Antibody mutations against a plant D-aminoacyl-tRNA deacylase

A tryptophan just before the chain's end marks this site on D-aminoacyl-tRNA deacylase from Euphyllophyta, alongside a helix bearing both charged and hydrophobic side chains. The binder is an antibody Fv. All structures here are computed, and so is every verdict on whether binding rises, falls or holds; nothing is measured.

Target sequence: MRAVVQRVLSASVEVEGRIVSEIGAGILVLVGIHDSDVEADADYICRKVLNMRLFPNEQSGKAWDHSVMQRKFGVLLVSQFTLYGILKGNKPDFHAAMSPDQAKTFYALLVEKFRESYAADLVKGNAKTWF

Starting design: VH: EVQLQQSGPELVQPGASVKISCKTSGYNFTDHVVHWVKQSHGKSLEWIGGINPLTDKTSYKQSFKDKATLTVDKSSSTAYMELNSLTSEDSAVYYCATNEFAYWGQGTLVTVSA VL: DILLTQSPAILSVSPGERVSFSCRASQSVRFVVHWFQQRINGSPRLLIEYAKELESGIPSRFSGSGSGTDFTLTINSVESEDIADYYCQQVYQLPTTFGSGTKLEIK

Folding the sequences together gives this model.
Amino acid sequence: MRAVVQRVLSASVEVEGRIVSEIGAGILVLVGIHDSDVEADADYICRKVLNMRLFPNEQSGKAWDHSVMQRKFGVLLVSQFTLYGILKGNKPDFHAAMSPDQAKTFYALLVEKFRESYAADLVKGNAKTWF
Amino acid sequence: EVQLQQSGPELVQPGASVKISCKTSGYNFTDHVVHWVKQSHGKSLEWIGGINPLTDKTSYKQSFKDKATLTVDKSSSTAYMELNSLTSEDSAVYYCATNEFAYWGQGTLVTVSA
Amino acid sequence: DILLTQSPAILSVSPGERVSFSCRASQSVRFVVHWFQQRINGSPRLLIEYAKELESGIPSRFSGSGSGTDFTLTINSVESEDIADYYCQQVYQLPTTFGSGTKLEIK
């Protein structure tokens, strides 16, 4: 499992001209799911992403001091299978990525894990943000 | 706009084989697994297997492993299921489904009679 | 394989009544259950994903609930067009399996 974590002032996901998920200040988390991923991999990524020190301490001014949880900021999860893309010549190959059905289910379980570990109202992501 | 158009009904003798087609349109064919599902008359739905058109990887329910063969033709966005060594127990409606079971074909009736 | 048991086999109700369909799994499937409607001579139609997420284009009178082993599909005010068979499906592990079905009849 791979995650690309980006600190944001806002982020949204739009499908067919409609916003299906959005956050204000917080983190955008792009998740790639590997064919061999198991629940322990989801536990690891969830713990690391939620505890990653990405935000300044407002009192001390120290950069990279607070996690998204300490700041009470939003988390927007988006599944992105192309994170396991490699090139064979100029042709992308995705043999390491989990199959679409399994990945969709694994992603739904991962989103729930983030909600249980942090706050349900601050974690955004659902079947419509799976890609 | 997503459509799955299956081939027409089949009437076959025991021991024969059939190949059912499922032509897709309205979505990117390689983005989703194509599943195949059996429904015997008056009975529930039974998953046969699925094929990932991007990787050609297949999965089968164990009871269908030696009965069904799943293939795809990317150039025509068409999935196929071949059923071999047909018996009366194989008489059913067969569906293809995709987009994580959000879209289904109209079904193909296979009747196996002596 | 995970067995899904639906009860009762037949529900008979009057138009406008509230009806609930039960689905029980032989082991926990977390929340990874889908619900389908199948009208006579029709293909299955996805109603609910992941226990409670309503599919686009499905009337709001349909709702789902439950987790673990016990799941419920509810129609809060039955309409004549709801005459159909209803199936649950678990997609928690392969092979994905379907319930035995419940037939809805309108008096």

H: and L: mark heavy- and light-chain residues, numbered sequentially along each chain; target residues have no prefix. Each variant is built from and compared with the working design, the best so far.

1. Problem: What happens with H:F101→S in CDR-H3 and L:F31→W in CDR-L1? Solution: The predicted effect is strongly negative. Originally, H:F101 grazes D101, while L:F31 lies against A108, L109 and E112 on the helix. The variant cannot be placed reliably, so whether the lost heavy-chain ring or the enlarged light-chain ring matters more is unclear.

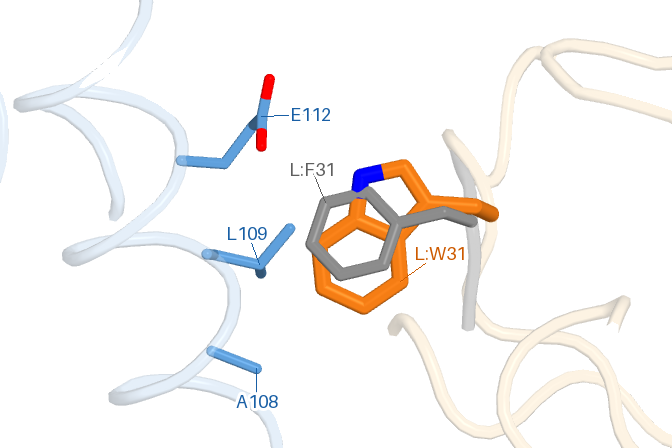
L:F31→W near A108, L109 and E112, with the old side chain gray, the new one orange and target residues blue, as in all close-ups. Here and below, any dashes link polar atoms that lie close in one sampled model; only those that persist from model to model count as bonds in the text.

2. Problem: How does the charge reversal L:E53→K in CDR-L2 fare? Solution: It is predicted to impair binding severely. The glutamate only brushes N126 and A127, and the lysine variant has no dependable docking arrangement. Such faint contacts do not explain the loss.

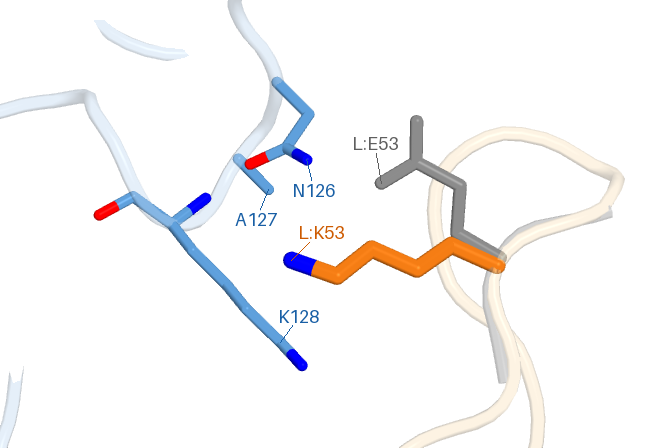
L:E53→K near N126, A127 and K128, with the variant laid onto the earlier design's pose.

3. Problem: What follows from H:V33→Y in CDR-H1 and L:R30→Y in CDR-L1? Solution: The modelled interaction gets weaker. H:V33 sits against P100 and D101, and L:R30 against L109. Either new ring might fit poorly, but the variant's placement is too uncertain to tell.

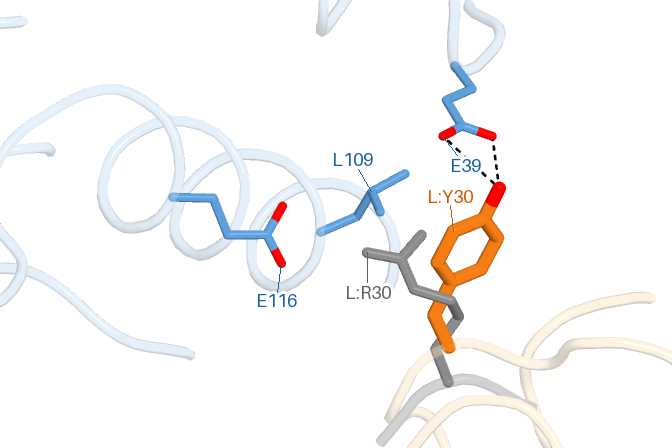
L:R30→Y near E39, L109 and E116.

4. Problem: What do H:L54→N in CDR-H2 and L:Y50→W in CDR-L2 do? Solution: They are expected to reduce affinity sharply. H:L54 makes hydrophobic contact with F94, and L:Y50 covers K104, T105 and A108. No trustworthy complex emerges; a polar amide may suit F94 poorly, or tryptophan may crowd the helix.

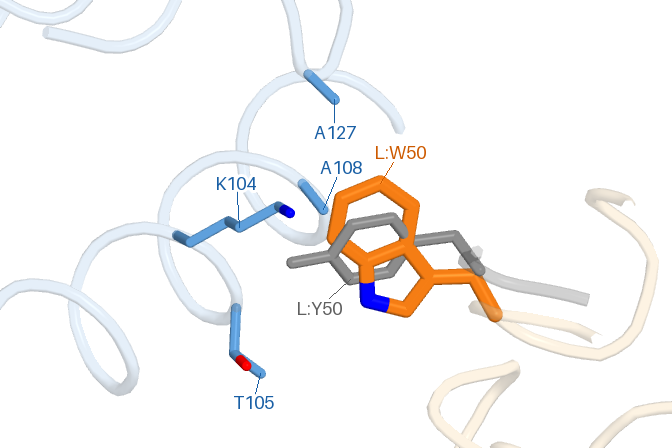
L:Y50→W near K104, T105, A108 and A127.

5. Problem: What is the effect of H:N52→W in CDR-H2? Solution: This variant outperforms in silico and becomes the working design. Asparagine hardly reaches S99 and P100, whereas tryptophan rests against both and A97. Its broad ring probably fills unused space, and proline is a good partner for aromatic faces. H:K57 also gains a hydrogen bond to the H95 backbone, though H:E100 loses touch with W130.

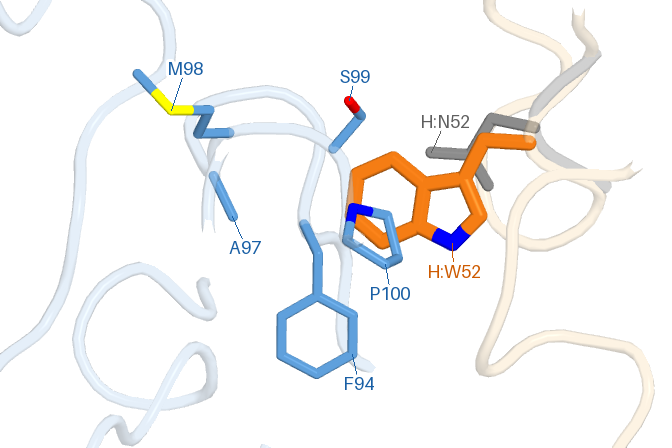
H:N52→W near F94, A97, M98, S99 and P100.

6. Problem: How do H:T55→I in CDR-H2 and L:Y92→L in CDR-L3 compare? Solution: Predicted binding is about unchanged, so neither is kept. Isoleucine settles against H95, which threonine only skims, but leucine gives up most of tyrosine's contact with L109. H:K57 loses its bond to H95 while L:R30 gains a salt bridge to E39. Gains and losses may cancel.

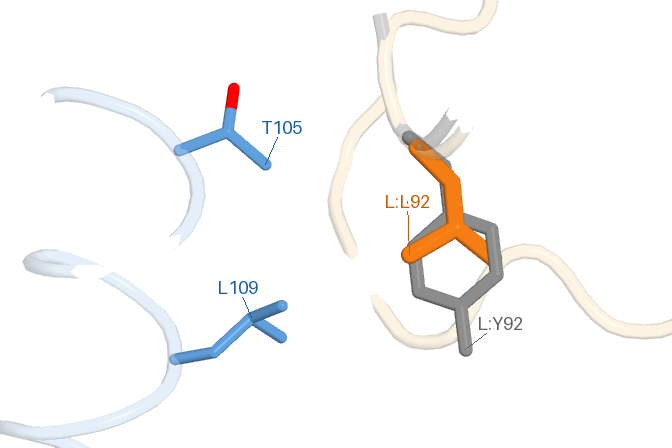
L:Y92→L near T105 and L109.

7. Problem: What does H:E100→K in CDR-H3 do? Solution: It is predicted to impair binding. Both side chains touch D101 and K104, with glutamate close to the like charge of D101. Lysine removes that conflict but plausibly creates another with K104, so neither charge looks comfortable here.

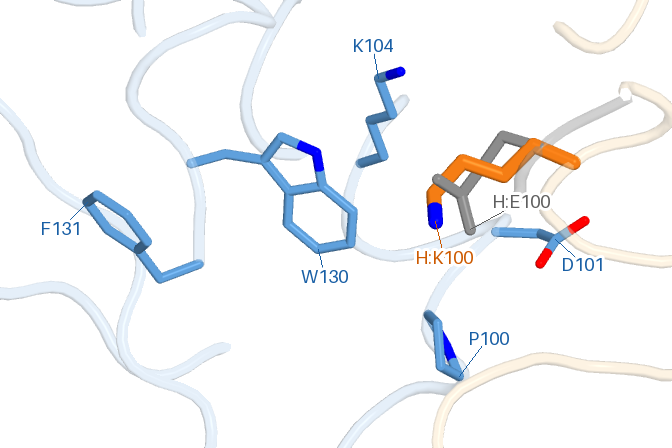
H:E100→K near P100, D101, K104, W130 and F131.

8. Problem: What about H:E100→S with H:A102→E, both in CDR-H3? Solution: The modelled interaction gets stronger, and both mutations enter the working design. Serine hydrogen-bonds to K104 without placing a negative charge beside D101. H:E102 just reaches F131, where alanine has no lasting contact. A small neutral residue between opposite charges is an attractive explanation, but neither mutation is tested alone.

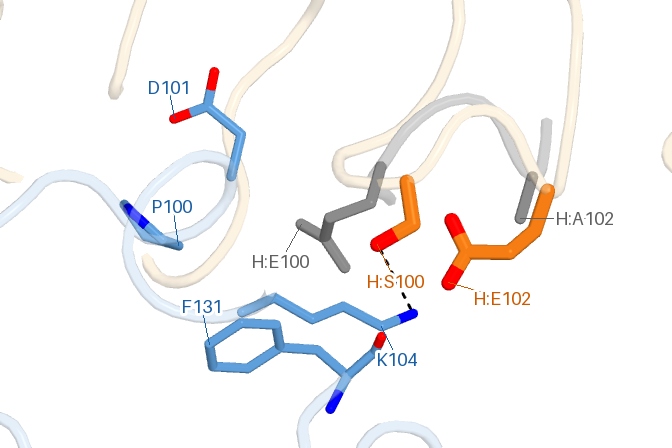
H:E100→S and H:A102→E near P100, D101, K104 and F131.

9. Problem: How does H:V33→I fare together with L:R30→G? Solution: The pair underperforms by a wide margin in silico. Isoleucine adds S99 to valine's contacts with P100 and D101, while glycine abandons L109. Losing arginine's long side chain, loosening CDR-L1 or crowding the heavy-chain contact could each contribute.

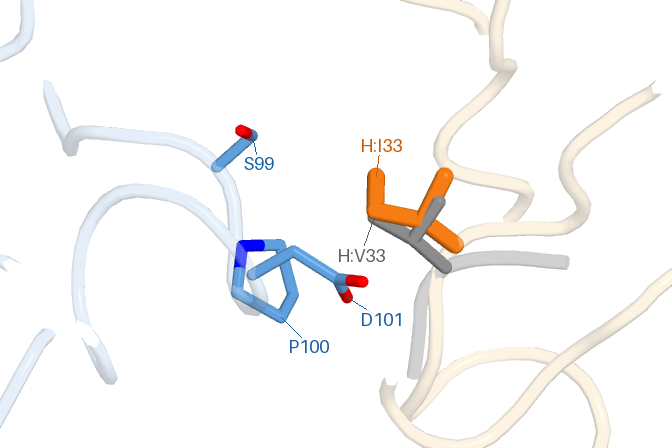
H:V33→I near S99, P100 and D101.

10. Problem: What results from L:V32→A in CDR-L1 with L:E53→K? Solution: The predicted effect is roughly neutral, and the working design stays. Alanine loses valine's contact with L109 and scarcely meets T105. Position L:53 remains peripheral, its light contact moving from K128 to A127. The penalty of variant 2 does not recur, which suggests that it depends on the surrounding sequence.

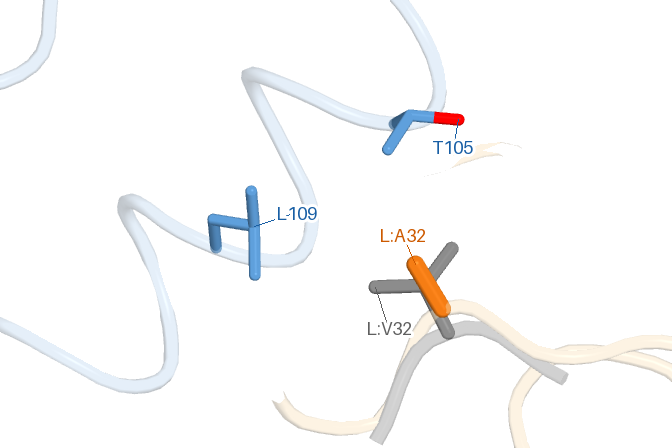
L:V32→A near T105 and L109.

11. Problem: What comes of L:V32→I with L:L94→F in CDR-L3? Solution: They are expected to enhance affinity, and both are carried forward. Isoleucine keeps valine's contacts with T105 and L109, while phenylalanine extends leucine's contact with Q102 to include D101. Elsewhere, H:W52 reaches F81, H:V2 meets F131, and H:N99 forms a backbone hydrogen bond with F131. Fuller coverage of the helix may seat the whole Fv better, though the credit cannot be divided.

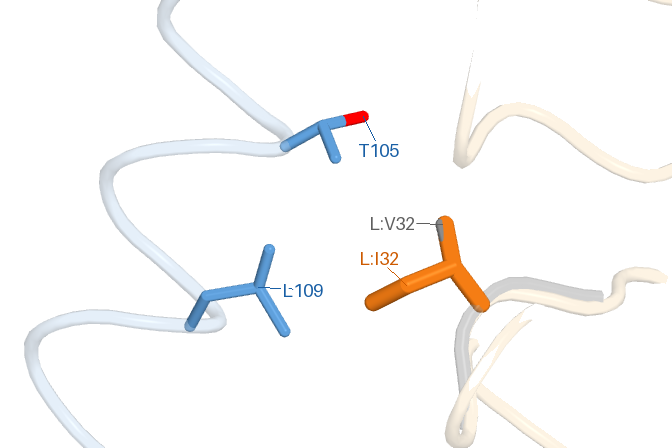
L:V32→I near T105 and L109.

12. Problem: What does H:V33→I do on its own? Solution: The predicted effect is negative. Isoleucine touches P100 and D101 just as valine does, so the contacts offer no direct explanation. The space may be too snug for an extra carbon, which would also fit variants 3 and 9.

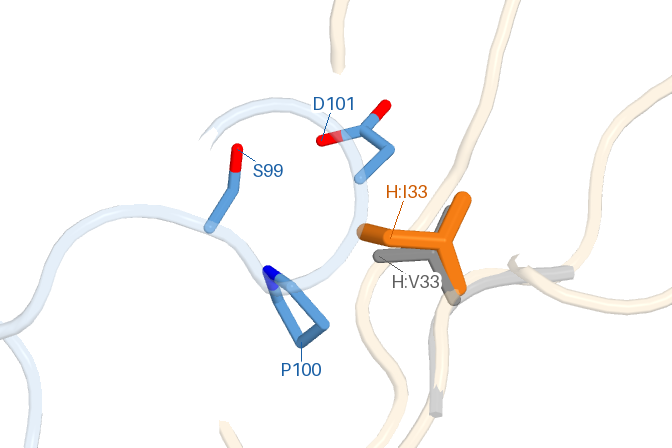
H:V33→I near S99, P100 and D101.

13. Problem: How do H:T98→Q in CDR-H3 and L:Y92→F perform? Solution: The modelled interaction gets much weaker. Phenylalanine preserves tyrosine's contact with L109, but glutamine loses threonine's contact with F131. H:V2, H:Y27 and H:H32 also let go of F131, and new hydrogen bonds to D101 evidently do not compensate. Disruption around F131 is the likelier cause, although the mutations are not separated.

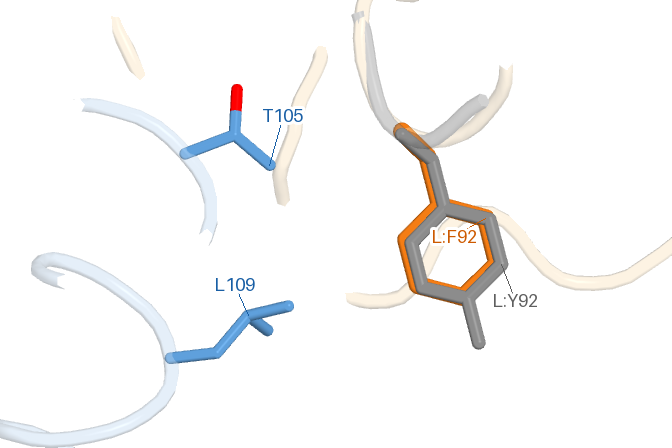
L:Y92→F near T105 and L109.

14. Problem: What follows from H:Y27→V in CDR-H1 and L:V91→Y in CDR-L3? Solution: They are expected to reduce affinity. H:Y27 lies against F131, but valine falls short, and backbone-directed hydrogen bonds to W130 and F131 disappear too. Position L:91 trades a backbone hydrogen bond to T105 for a side-chain bond to D101. Either change could be costly.

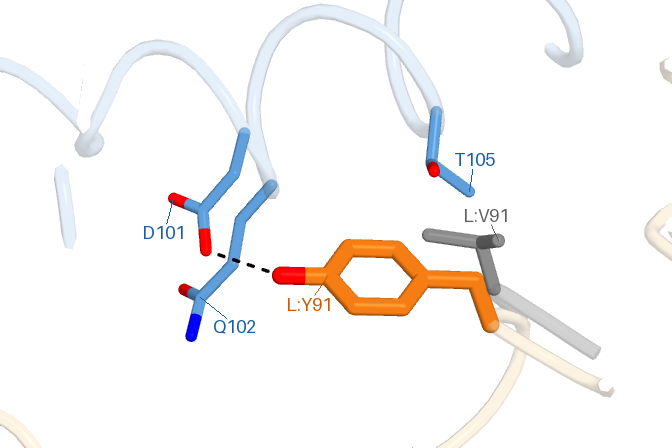
L:V91→Y near D101, Q102 and T105.

15. Problem: What happens with L:R30→S and L:F31→I? Solution: This pair is predicted to impair binding greatly. Serine only grazes L109, which arginine leans on, and E112. Isoleucine retains just a trace of phenylalanine's contact with E112, leaving A108 and L109. H:V2 and H:Y27 also lose F131, suggesting that a poorer fit on the helix unsettles distant contacts.

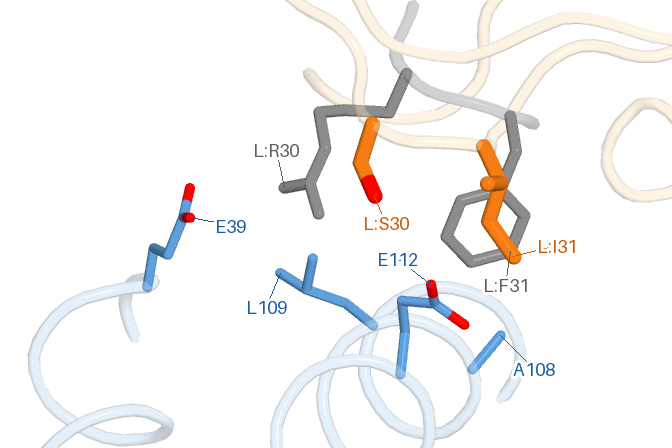
L:F31→I and L:R30→S near E39, A108, L109 and E112.

16. Problem: What is the effect of H:D31→V in CDR-H1? Solution: Predicted affinity holds about steady, and the mutation is not kept. Both residues touch F81. Valine may suit that ring better, but H:N99 and H:S100 lose hydrogen bonds to the backbone at the target's end, perhaps offsetting any gain.

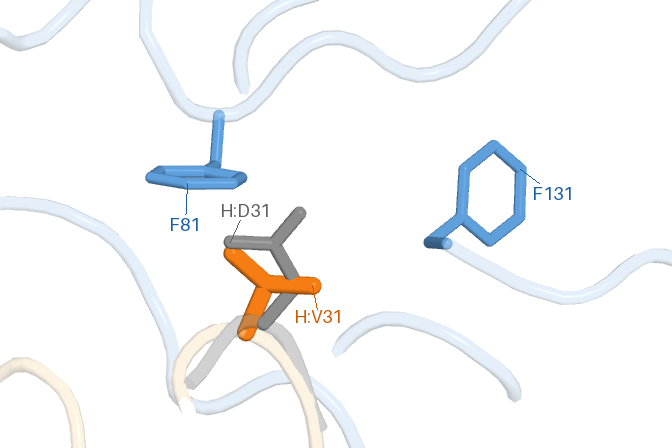
H:D31→V near F81 and F131.

The best design is variant 11, carrying H:N52→W, H:E100→S, H:A102→E, L:V32→I and L:L94→F. It far outperforms the start in silico, and its modelled interface is moderately confident.

Final design: VH: EVQLQQSGPELVQPGASVKISCKTSGYNFTDHVVHWVKQSHGKSLEWIGGIWPLTDKTSYKQSFKDKATLTVDKSSSTAYMELNSLTSEDSAVYYCATNSFEYWGQGTLVTVSA VL: DILLTQSPAILSVSPGERVSFSCRASQSVRFIVHWFQQRINGSPRLLIEYAKELESGIPSRFSGSGSGTDFTLTINSVESEDIADYYCQQVYQFPTTFGSGTKLEIK

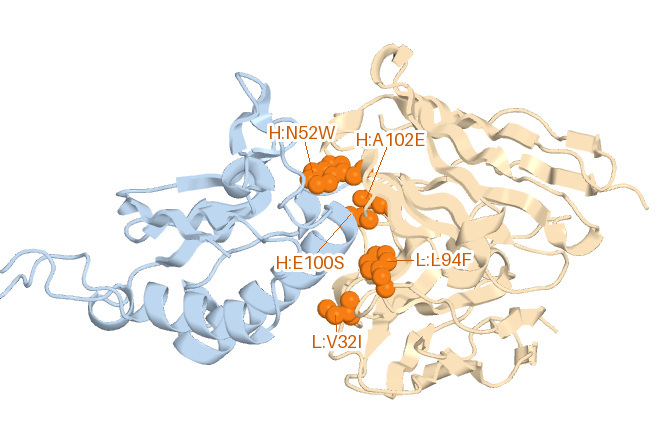
The whole final complex, with the target pale blue, the binder pale orange and side chains that differ from the start as orange spheres.

The predictions favor a binder that covers the helix and the patches flanking it. Along T105, A108 and L109, they favor substantial side chains: arginine at L:30, phenylalanine at L:31, isoleucine at L:32 and tyrosine at L:50, with phenylalanine at L:94 over D101 and Q102. Around F81 and P100, they favor a broad aromatic at H:52, the one gain traced to a single mutation, beside a compact valine at H:33. At the terminal F131, they favor keeping the cradle of H:V2, H:Y27, H:H32 and H:T98. K104 appears best served by a small, neutral hydrogen-bonding residue at H:100 and a salt bridge from L:E49.

The predictions argue against lysine at H:100, enlarging H:33, shrinking L:30 and L:31 together, and trading the contacts around F131 for hydrogen bonds to D101. Because most mutations come in pairs, these preferences are firmer for regions than for individual residues.